# Mutating a minibinder against a DUF2383 domain protein

An arginine on one helix of the target formed a distinctive landmark, flanked by aspartates and touched by hydrophobic side chains of the starting binder. The target was a DUF2383 domain-containing protein from a Calditrichota bacterium, and the binder was an 80-residue minibinder with three helices.

Target sequence: MRYEKIKSIIDHAREFHRMIAEYYHTQSDLADIPRVKMLLEYLEHHERSIEKILSDYETDAAQKVLKSWSKYSPCEQKLEELRKMLNNPATNEEEIVRQAIVMDDCLLDLYRQLAKQTDNSSVKEILENMLSLEEHELRNLVRDSLRLYEL

Starting binder: SPKLKPLSEYSPAFQEFYEKVRGYRKEILANAGDDKKIDEVLLRLKADYEAFLKKPGLSEDDRDEAEYLYGALIIEAVKQ

Computed backbone of the complex, before any changes:
Amino acid sequence: MRYEKIKSIIDHAREFHRMIAEYYHTQSDLADIPRVKMLLEYLEHHERSIEKILSDYETDAAQKVLKSWSKYSPCEQKLEELRKMLNNPATNEEEIVRQAIVMDDCLLDLYRQLAKQTDNSSVKEILENMLSLEEHELRNLVRDSLRLYEL
Amino acid sequence: SPKLKPLSEYSPAFQEFYEKVRGYRKEILANAGDDKKIDEVLLRLKADYEAFLKKPGLSEDDRDEAEYLYGALIIEAVKQ
């Protein structure tokens, strides 16, 4: 199973972002600690913003591009790990950050693989944009201290 | 990316928000382990961010960078 339609690949990515956003939304409704609630709301917004960018791309892209075939070899093990994590809710803020890092890593691997395998420049560009957004978020999640902008 | 352009090339509204973020970060680091104080700082940050987003004349860069700073500070605060 090495070829998929571009539309199906993007639909898969949108589904993952939506599932993750729904998880963060549910956890934010349950959270009592203000900073945890704020973190979860921020994470939800991030995932929904990325899903919207992909949705807008599907609306704007030419139908022949969306129906074209691309090599696609998703890591089934990483995707299953993501699904298992979504079914095992975090119980504290440290676990929330750790889960966000794992989810971001899974999405990074997905976008790297897809961007390498597509020959369509429009598709490669959107996938590289998604990769850049997730890399930036991952850097924020893993830092020991807030990165400051130098003046 | 964190150095896409100098701070002076962002709007005055963003420059003001940026300086508030720097101040809040100092408060968070100074109060590590004090959950109540950190939560109070984050509530002020949230209010300032929401007020920032309502200001007229914001560029896409202004909004994008402010959102990243907002998220980064929340993440750092949760780790304290």

All structures and binding outcomes here were computed, not measured. Each candidate was made by mutating the current lead, the best binder so far, and was compared with it.

## Arg22 to Phe and Lys79 to Tyr

Together, Arg22 to Phe and Lys79 to Tyr were predicted to improve binding. In helix 1, Arg22 had only grazed the target, whereas Phe22 packed against its Leu146, Tyr149 and Glu150. In helix 3, Tyr79 kept the lysine's hydrogen bond to the backbone of target Leu141, exchanging the bond to Arg143 for packing on Val142 and Arg143. The added packing may have helped, though neither mutation could be credited alone. Both entered the current lead.

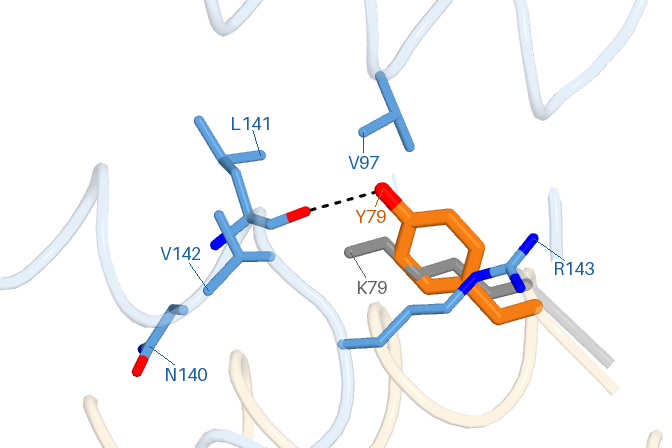
Lys79 to Tyr near target Leu141, Val142 and Arg143, with the old side chain gray, the new one orange and target residues blue. In every panel, a dashed line is a polar contact in that particular model; only those that persist from model to model count as bonds in the text.

## Val78 to Ile

Predicted affinity decreased with Val78 to Ile, in helix 3. Valine had rested on target Glu93 and Val97; isoleucine kept Glu93 but met Arg35 and Leu39 in place of Val97. The binder shifted, and its Phe22 lost packing on target Leu146 and Tyr149. Perhaps the extra carbon could not fit without moving the helix. Valine stayed.

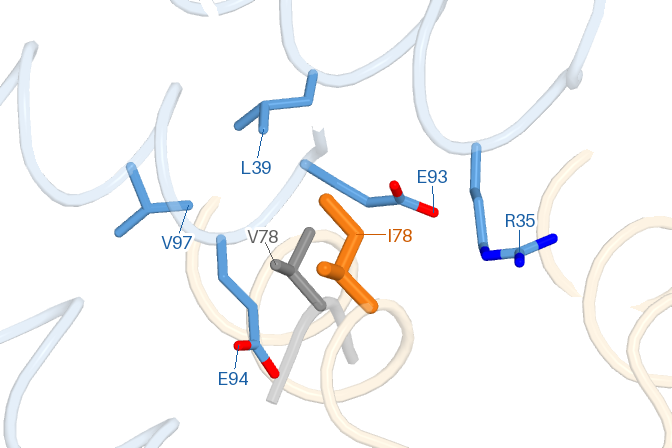
Val78 to Ile beside target Arg35, Leu39, Glu93 and Val97.

## Tyr68 to Phe

Tyr68 to Phe was predicted to impair binding severely. This helix 3 tyrosine had packed on target His136 and made a backbone hydrogen bond with Asn140. Phenylalanine did neither, settling on target Leu141 as the binder moved. The hydroxyl may have helped orient the ring in these polar surroundings. Tyrosine was retained.

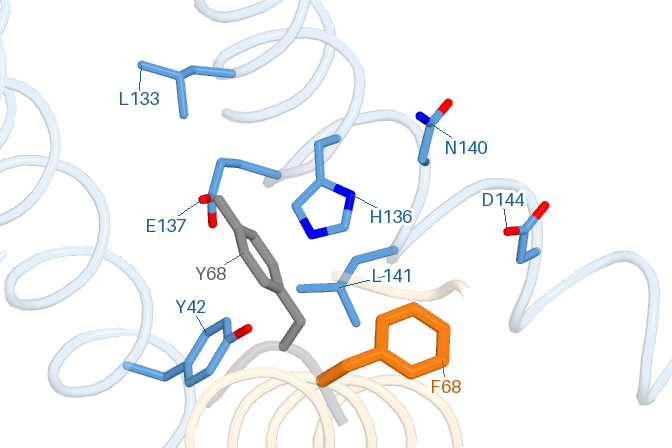
Tyr68 to Phe near target His136, Asn140 and Leu141.

## Leu42 to Lys

Leu42 to Lys, in helix 2, left predicted affinity about the same. Leucine had packed on target Arg35 and Met38, while lysine found no lasting partner and the binder adopted a different pose. With the whole arrangement changed, the result said little about this one contact. The current lead kept leucine.

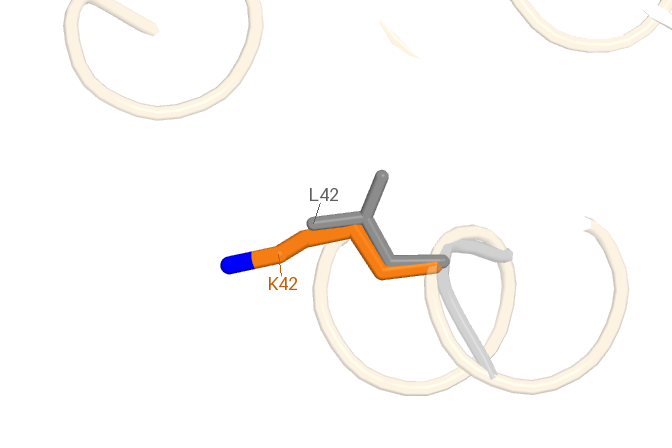
Leu42 to Lys, with the old binder laid onto the new pose and no target residue close enough to draw.

## Arg25 to Asn

Predicted affinity increased with Arg25 to Asn, in helix 1. Arginine had packed on target Leu146 and paired with Glu150, but also lay near the like-charged Arg147. Asparagine merely brushed target Tyr149. As the binder shifted, its Glu76 formed a salt bridge with target Arg143. Relief of repulsion and the new seating may have outweighed the lost contacts. This candidate became the current lead.

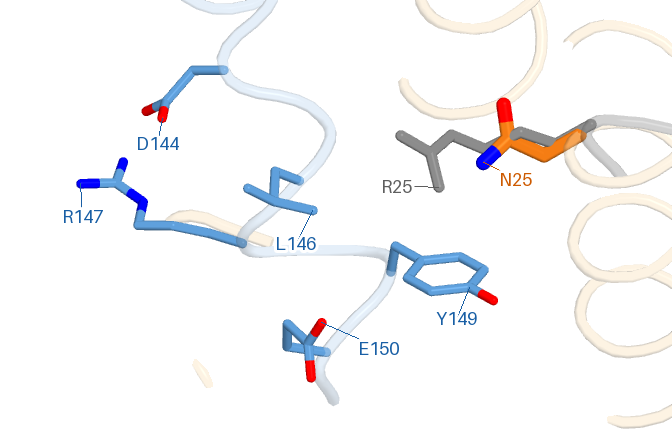
Arg25 to Asn near target Leu146, Arg147, Tyr149 and Glu150.

## Ala72 to Lys

The predicted effect of Ala72 to Lys was negative. This helix 3 alanine had scarcely reached the target, whereas lysine packed on its Asn140 and Leu146. However, the binder moved, and its Tyr68, Val78 and Tyr79 each lost an interaction. A long, charged side chain probably disturbed the close approach of the helix, and alanine remained.

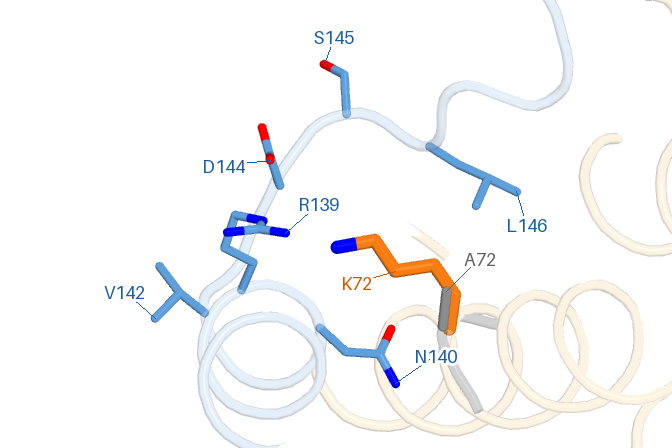
Ala72 to Lys near target Asn140, Ser145 and Leu146.

## Glu65 to Ala

Glu65 to Ala, also in helix 3, was predicted to be very harmful. Neither side chain touched the target consistently, so direct contacts did not explain the result. Nearby, binder Tyr68 left target His136 and Asn140 for Leu141, much as Phe68 had done, suggesting an indirect effect on how the helix sat. Glutamate was kept.

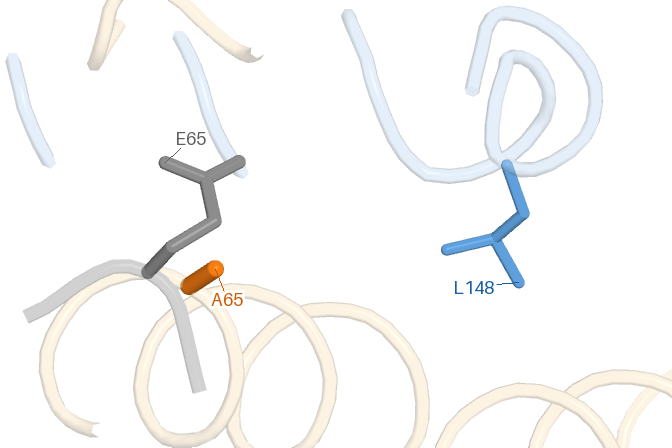
Glu65 to Ala with target Leu148.

## Phe22 to Arg

The reversion Phe22 to Arg was predicted to be harmless. Packing on target Tyr149 gave way to a glancing contact with Leu151, while binder Tyr68 picked up target Arg147. In this background the ring at position 22 appeared dispensable, but with nothing gained the current lead kept it.

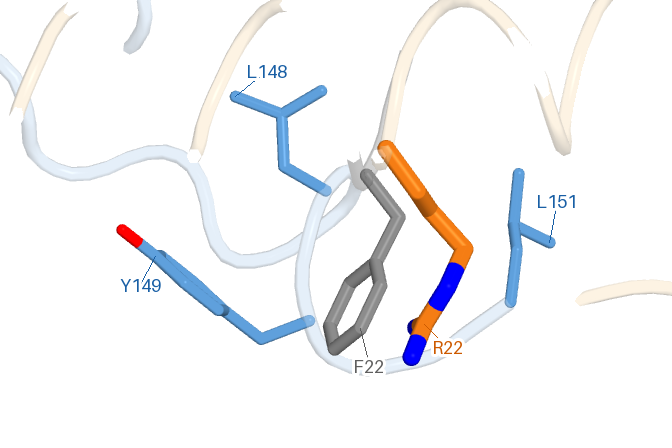
Phe22 to Arg near target Leu148, Tyr149 and Leu151.

## Tyr79 to Lys

Reverting Tyr79 to Lys made little difference to predicted affinity. Tyrosine had packed on target Val97 and Arg143 and bonded to the Leu141 backbone. With a shift in pose, lysine bonded to the backbones of both Leu141 and Arg143. Either hydrogen-bond donor seemed adequate, and neither of the first mutations appeared individually essential in this lead. Tyrosine stayed.

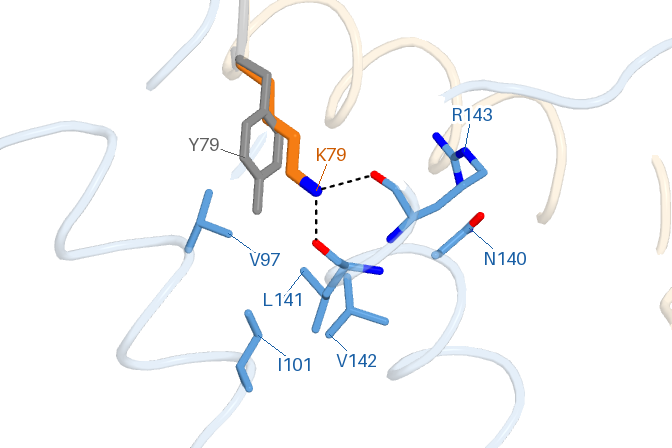
Tyr79 to Lys near target Val97, Leu141 and Arg143.

## Pro2 to Glu and Tyr70 to Leu

Combining Pro2 to Glu with Tyr70 to Leu sharply decreased predicted affinity. Pro2, in the opening loop, had packed on target Arg139, and Tyr70, in helix 3, on target Met38. Neither replacement maintained contact. Methionine often packs well against aromatic rings, but the loss could not be assigned to either mutation, and both were discarded.

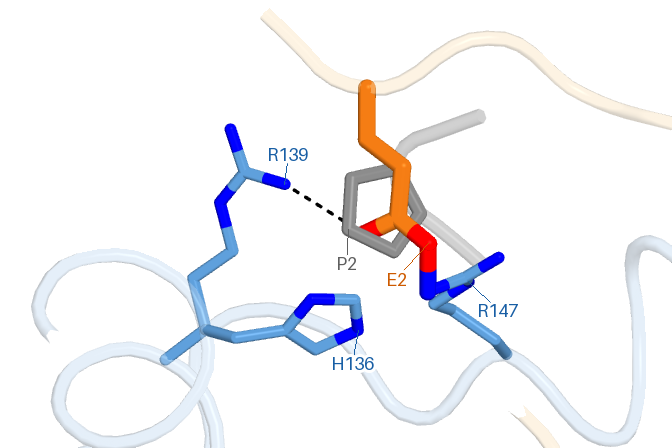
Pro2 to Glu near target His136, Arg139 and Arg147.

## Gln80 to Tyr

The predicted effect of Gln80 to Tyr was neutral. At the binder's C-terminus, both side chains only skimmed target Arg143, so the ring apparently found little surface to cover. Binder Val78 changed partners, but the current lead was not replaced.

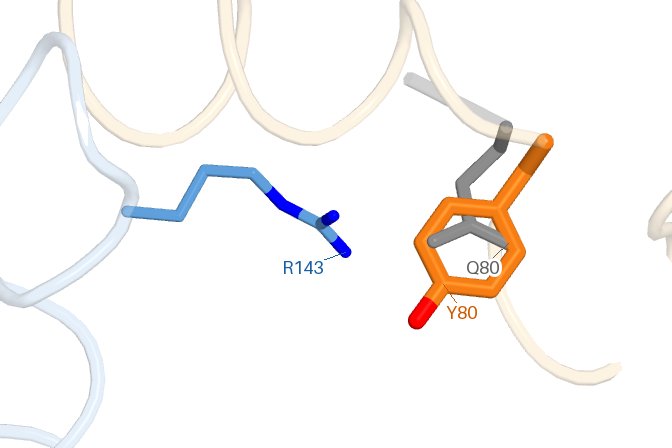
Gln80 to Tyr beside target Arg143.

## Glu76 to Asp

Shortening Glu76 to Asp, in helix 3, was predicted to impair binding. Both acids formed a salt bridge with target Arg143, so the contacts offered no clear explanation. Aspartate's shorter reach or lower helix propensity might have mattered. Glutamate remained.

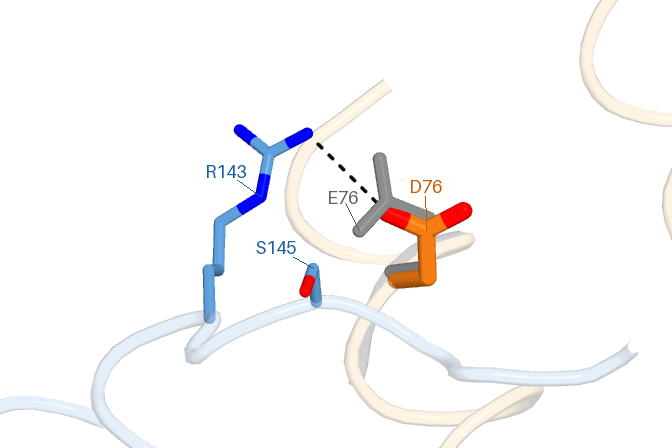
Glu76 to Asp near target Arg143 and Ser145.

## Lys26 to Gly

Lys26 to Gly was predicted to be harmless. This helix 1 position had no persistent contact with the target before or after, consistent with a minor role at the interface. The current lead retained lysine.

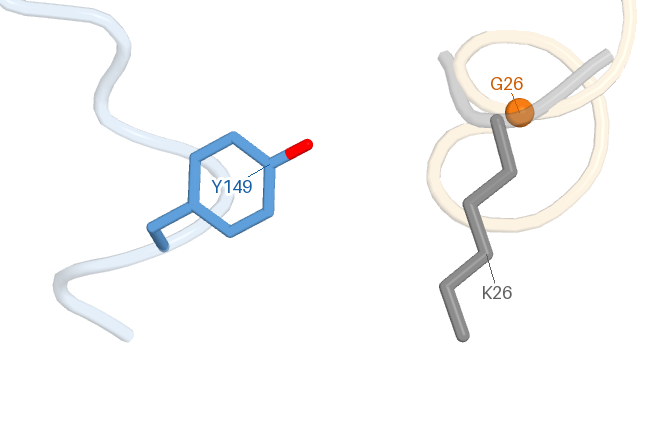
Lys26 to Gly with target Tyr149.

## Glu67 to Phe

The predicted effect of Glu67 to Phe was positive. From helix 3, glutamate had only brushed target Tyr42 and His45; phenylalanine packed on both and on His46. A ring plausibly suited this aromatic cluster better than a carboxylate. The binder also shifted, bringing its Tyr18 and Glu65 into contact with target Tyr149. This candidate became the current lead.

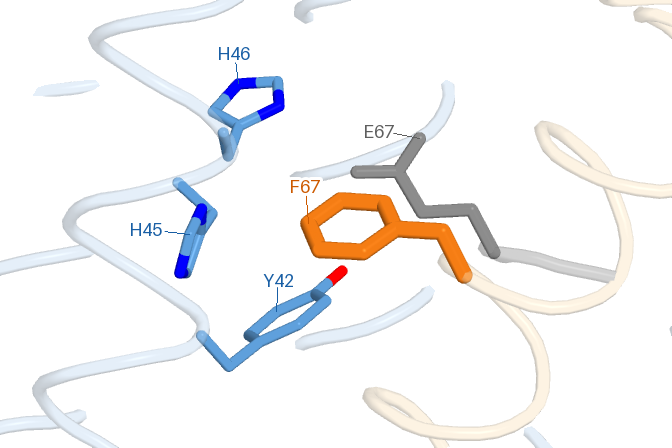
Glu67 to Phe beside target Tyr42, His45 and His46.

## Lys5 to Val and Leu42 to Ile

Lys5 to Val together with Leu42 to Ile left predicted affinity essentially unchanged. In the opening loop, a faint contact with target Leu151 gave way to a backbone hydrogen bond with Arg147. In helix 2, isoleucine covered target Arg35 and Met38 as leucine had. Binder Phe22 and Glu65 lost packing, perhaps offsetting any gain. Neither mutation was kept.

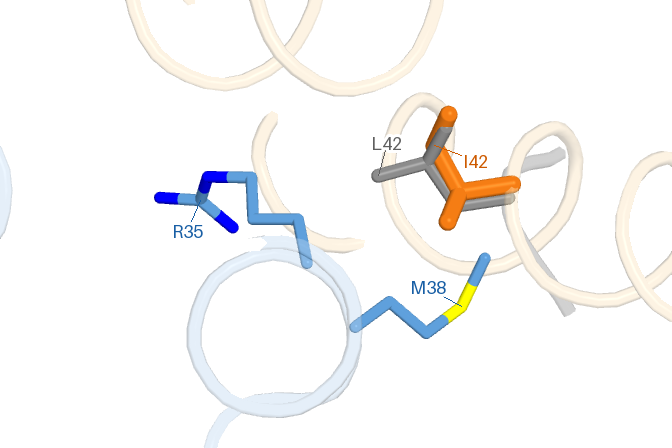
Leu42 to Ile beside target Arg35 and Met38.

## Glu76 to Lys

Reversing the charge with Glu76 to Lys was predicted to be harmful. Glutamate now packed on target Leu146 and bonded to the Asp144 backbone, despite lying near that residue's negative charge. Lysine bonded to the backbone of target Ser145 instead, and binder Tyr68 lost hold of target His46. Given the aspartate result, both length and charge seemed to matter, and glutamate stayed.

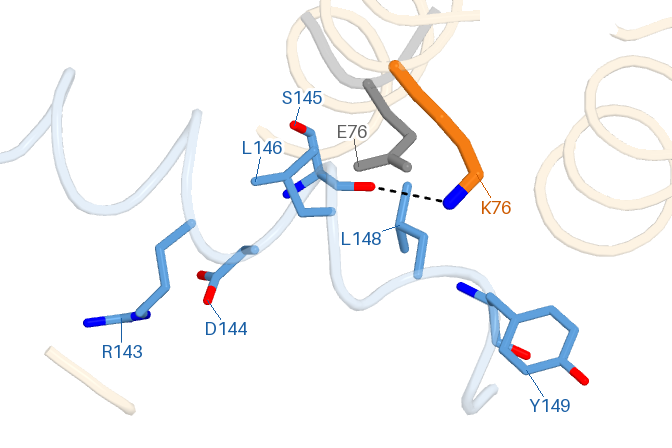
Glu76 to Lys near target Arg143, Asp144, Ser145 and Leu146.

## Phe67 to Ser and Tyr79 to Trp

Predicted affinity decreased when Phe67 to Ser was paired with Tyr79 to Trp. Serine hardly reached the aromatic cluster that phenylalanine had covered. Tryptophan packed on target Glu94, Val97 and Arg143 but lacked tyrosine's bond to the Leu141 backbone. Either loss could have been responsible, and the current lead kept its residues.

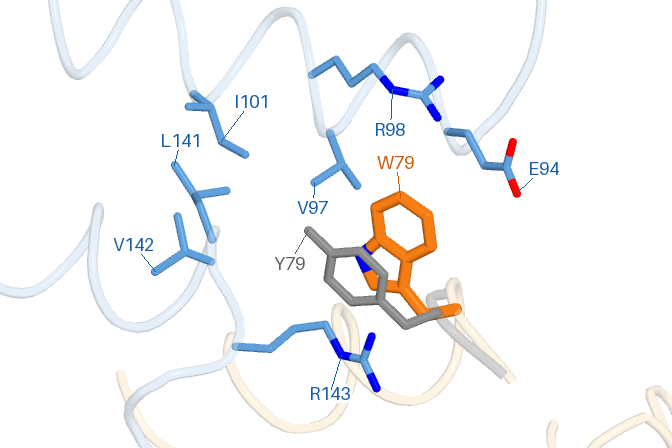
Tyr79 to Trp near target Glu94, Val97, Leu141 and Arg143.

## The resulting binder

The best design carried Arg22 to Phe, Arg25 to Asn, Glu67 to Phe and Lys79 to Tyr. Its interface was modelled with confidence, and it was predicted to bind far better than the starting binder.

Final sequence: SPKLKPLSEYSPAFQEFYEKVFGYNKEILANAGDDKKIDEVLLRLKADYEAFLKKPGLSEDDRDEAFYLYGALIIEAVYQ

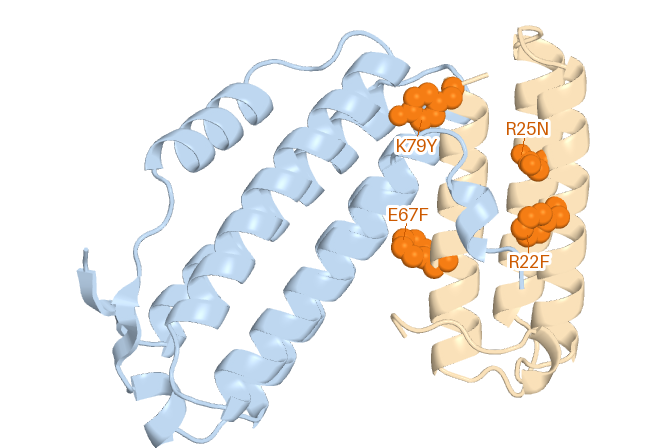
The final complex, with the target pale blue, the binder pale orange and side chains that differ from the start as orange spheres.

## What this target wants from a binder

The predictions favored an interface centered on binder helix 3: an aromatic ring at 67 against target Tyr42, His45 and His46, tyrosine at 68 beside His136, and glutamate at 76 near the Arg143 to Leu146 segment. They preferred compact alanine at 72 and valine at 78, and accepted tyrosine or lysine at 79, both bonding to the target backbone. In helix 1, they favored neutral asparagine over arginine at 25.

Other contacts were modelled but never tested alone. Binder Tyr70, Ile74 and Ile75 covered target Met38, Leu39 and Leu141. Binder Asp35 and Asp39 paired with target Arg35, binder Lys46 with target Glu41, and binder Tyr18 lay on target Leu151.

The predictions argued against enlarging 72 or 78, removing the hydroxyl at 68, shortening or reversing the charge at 76, and replacing Pro2 and Tyr70 together. They also disfavored alanine at 65, where glutamate mattered even before it had a steady partner on the target.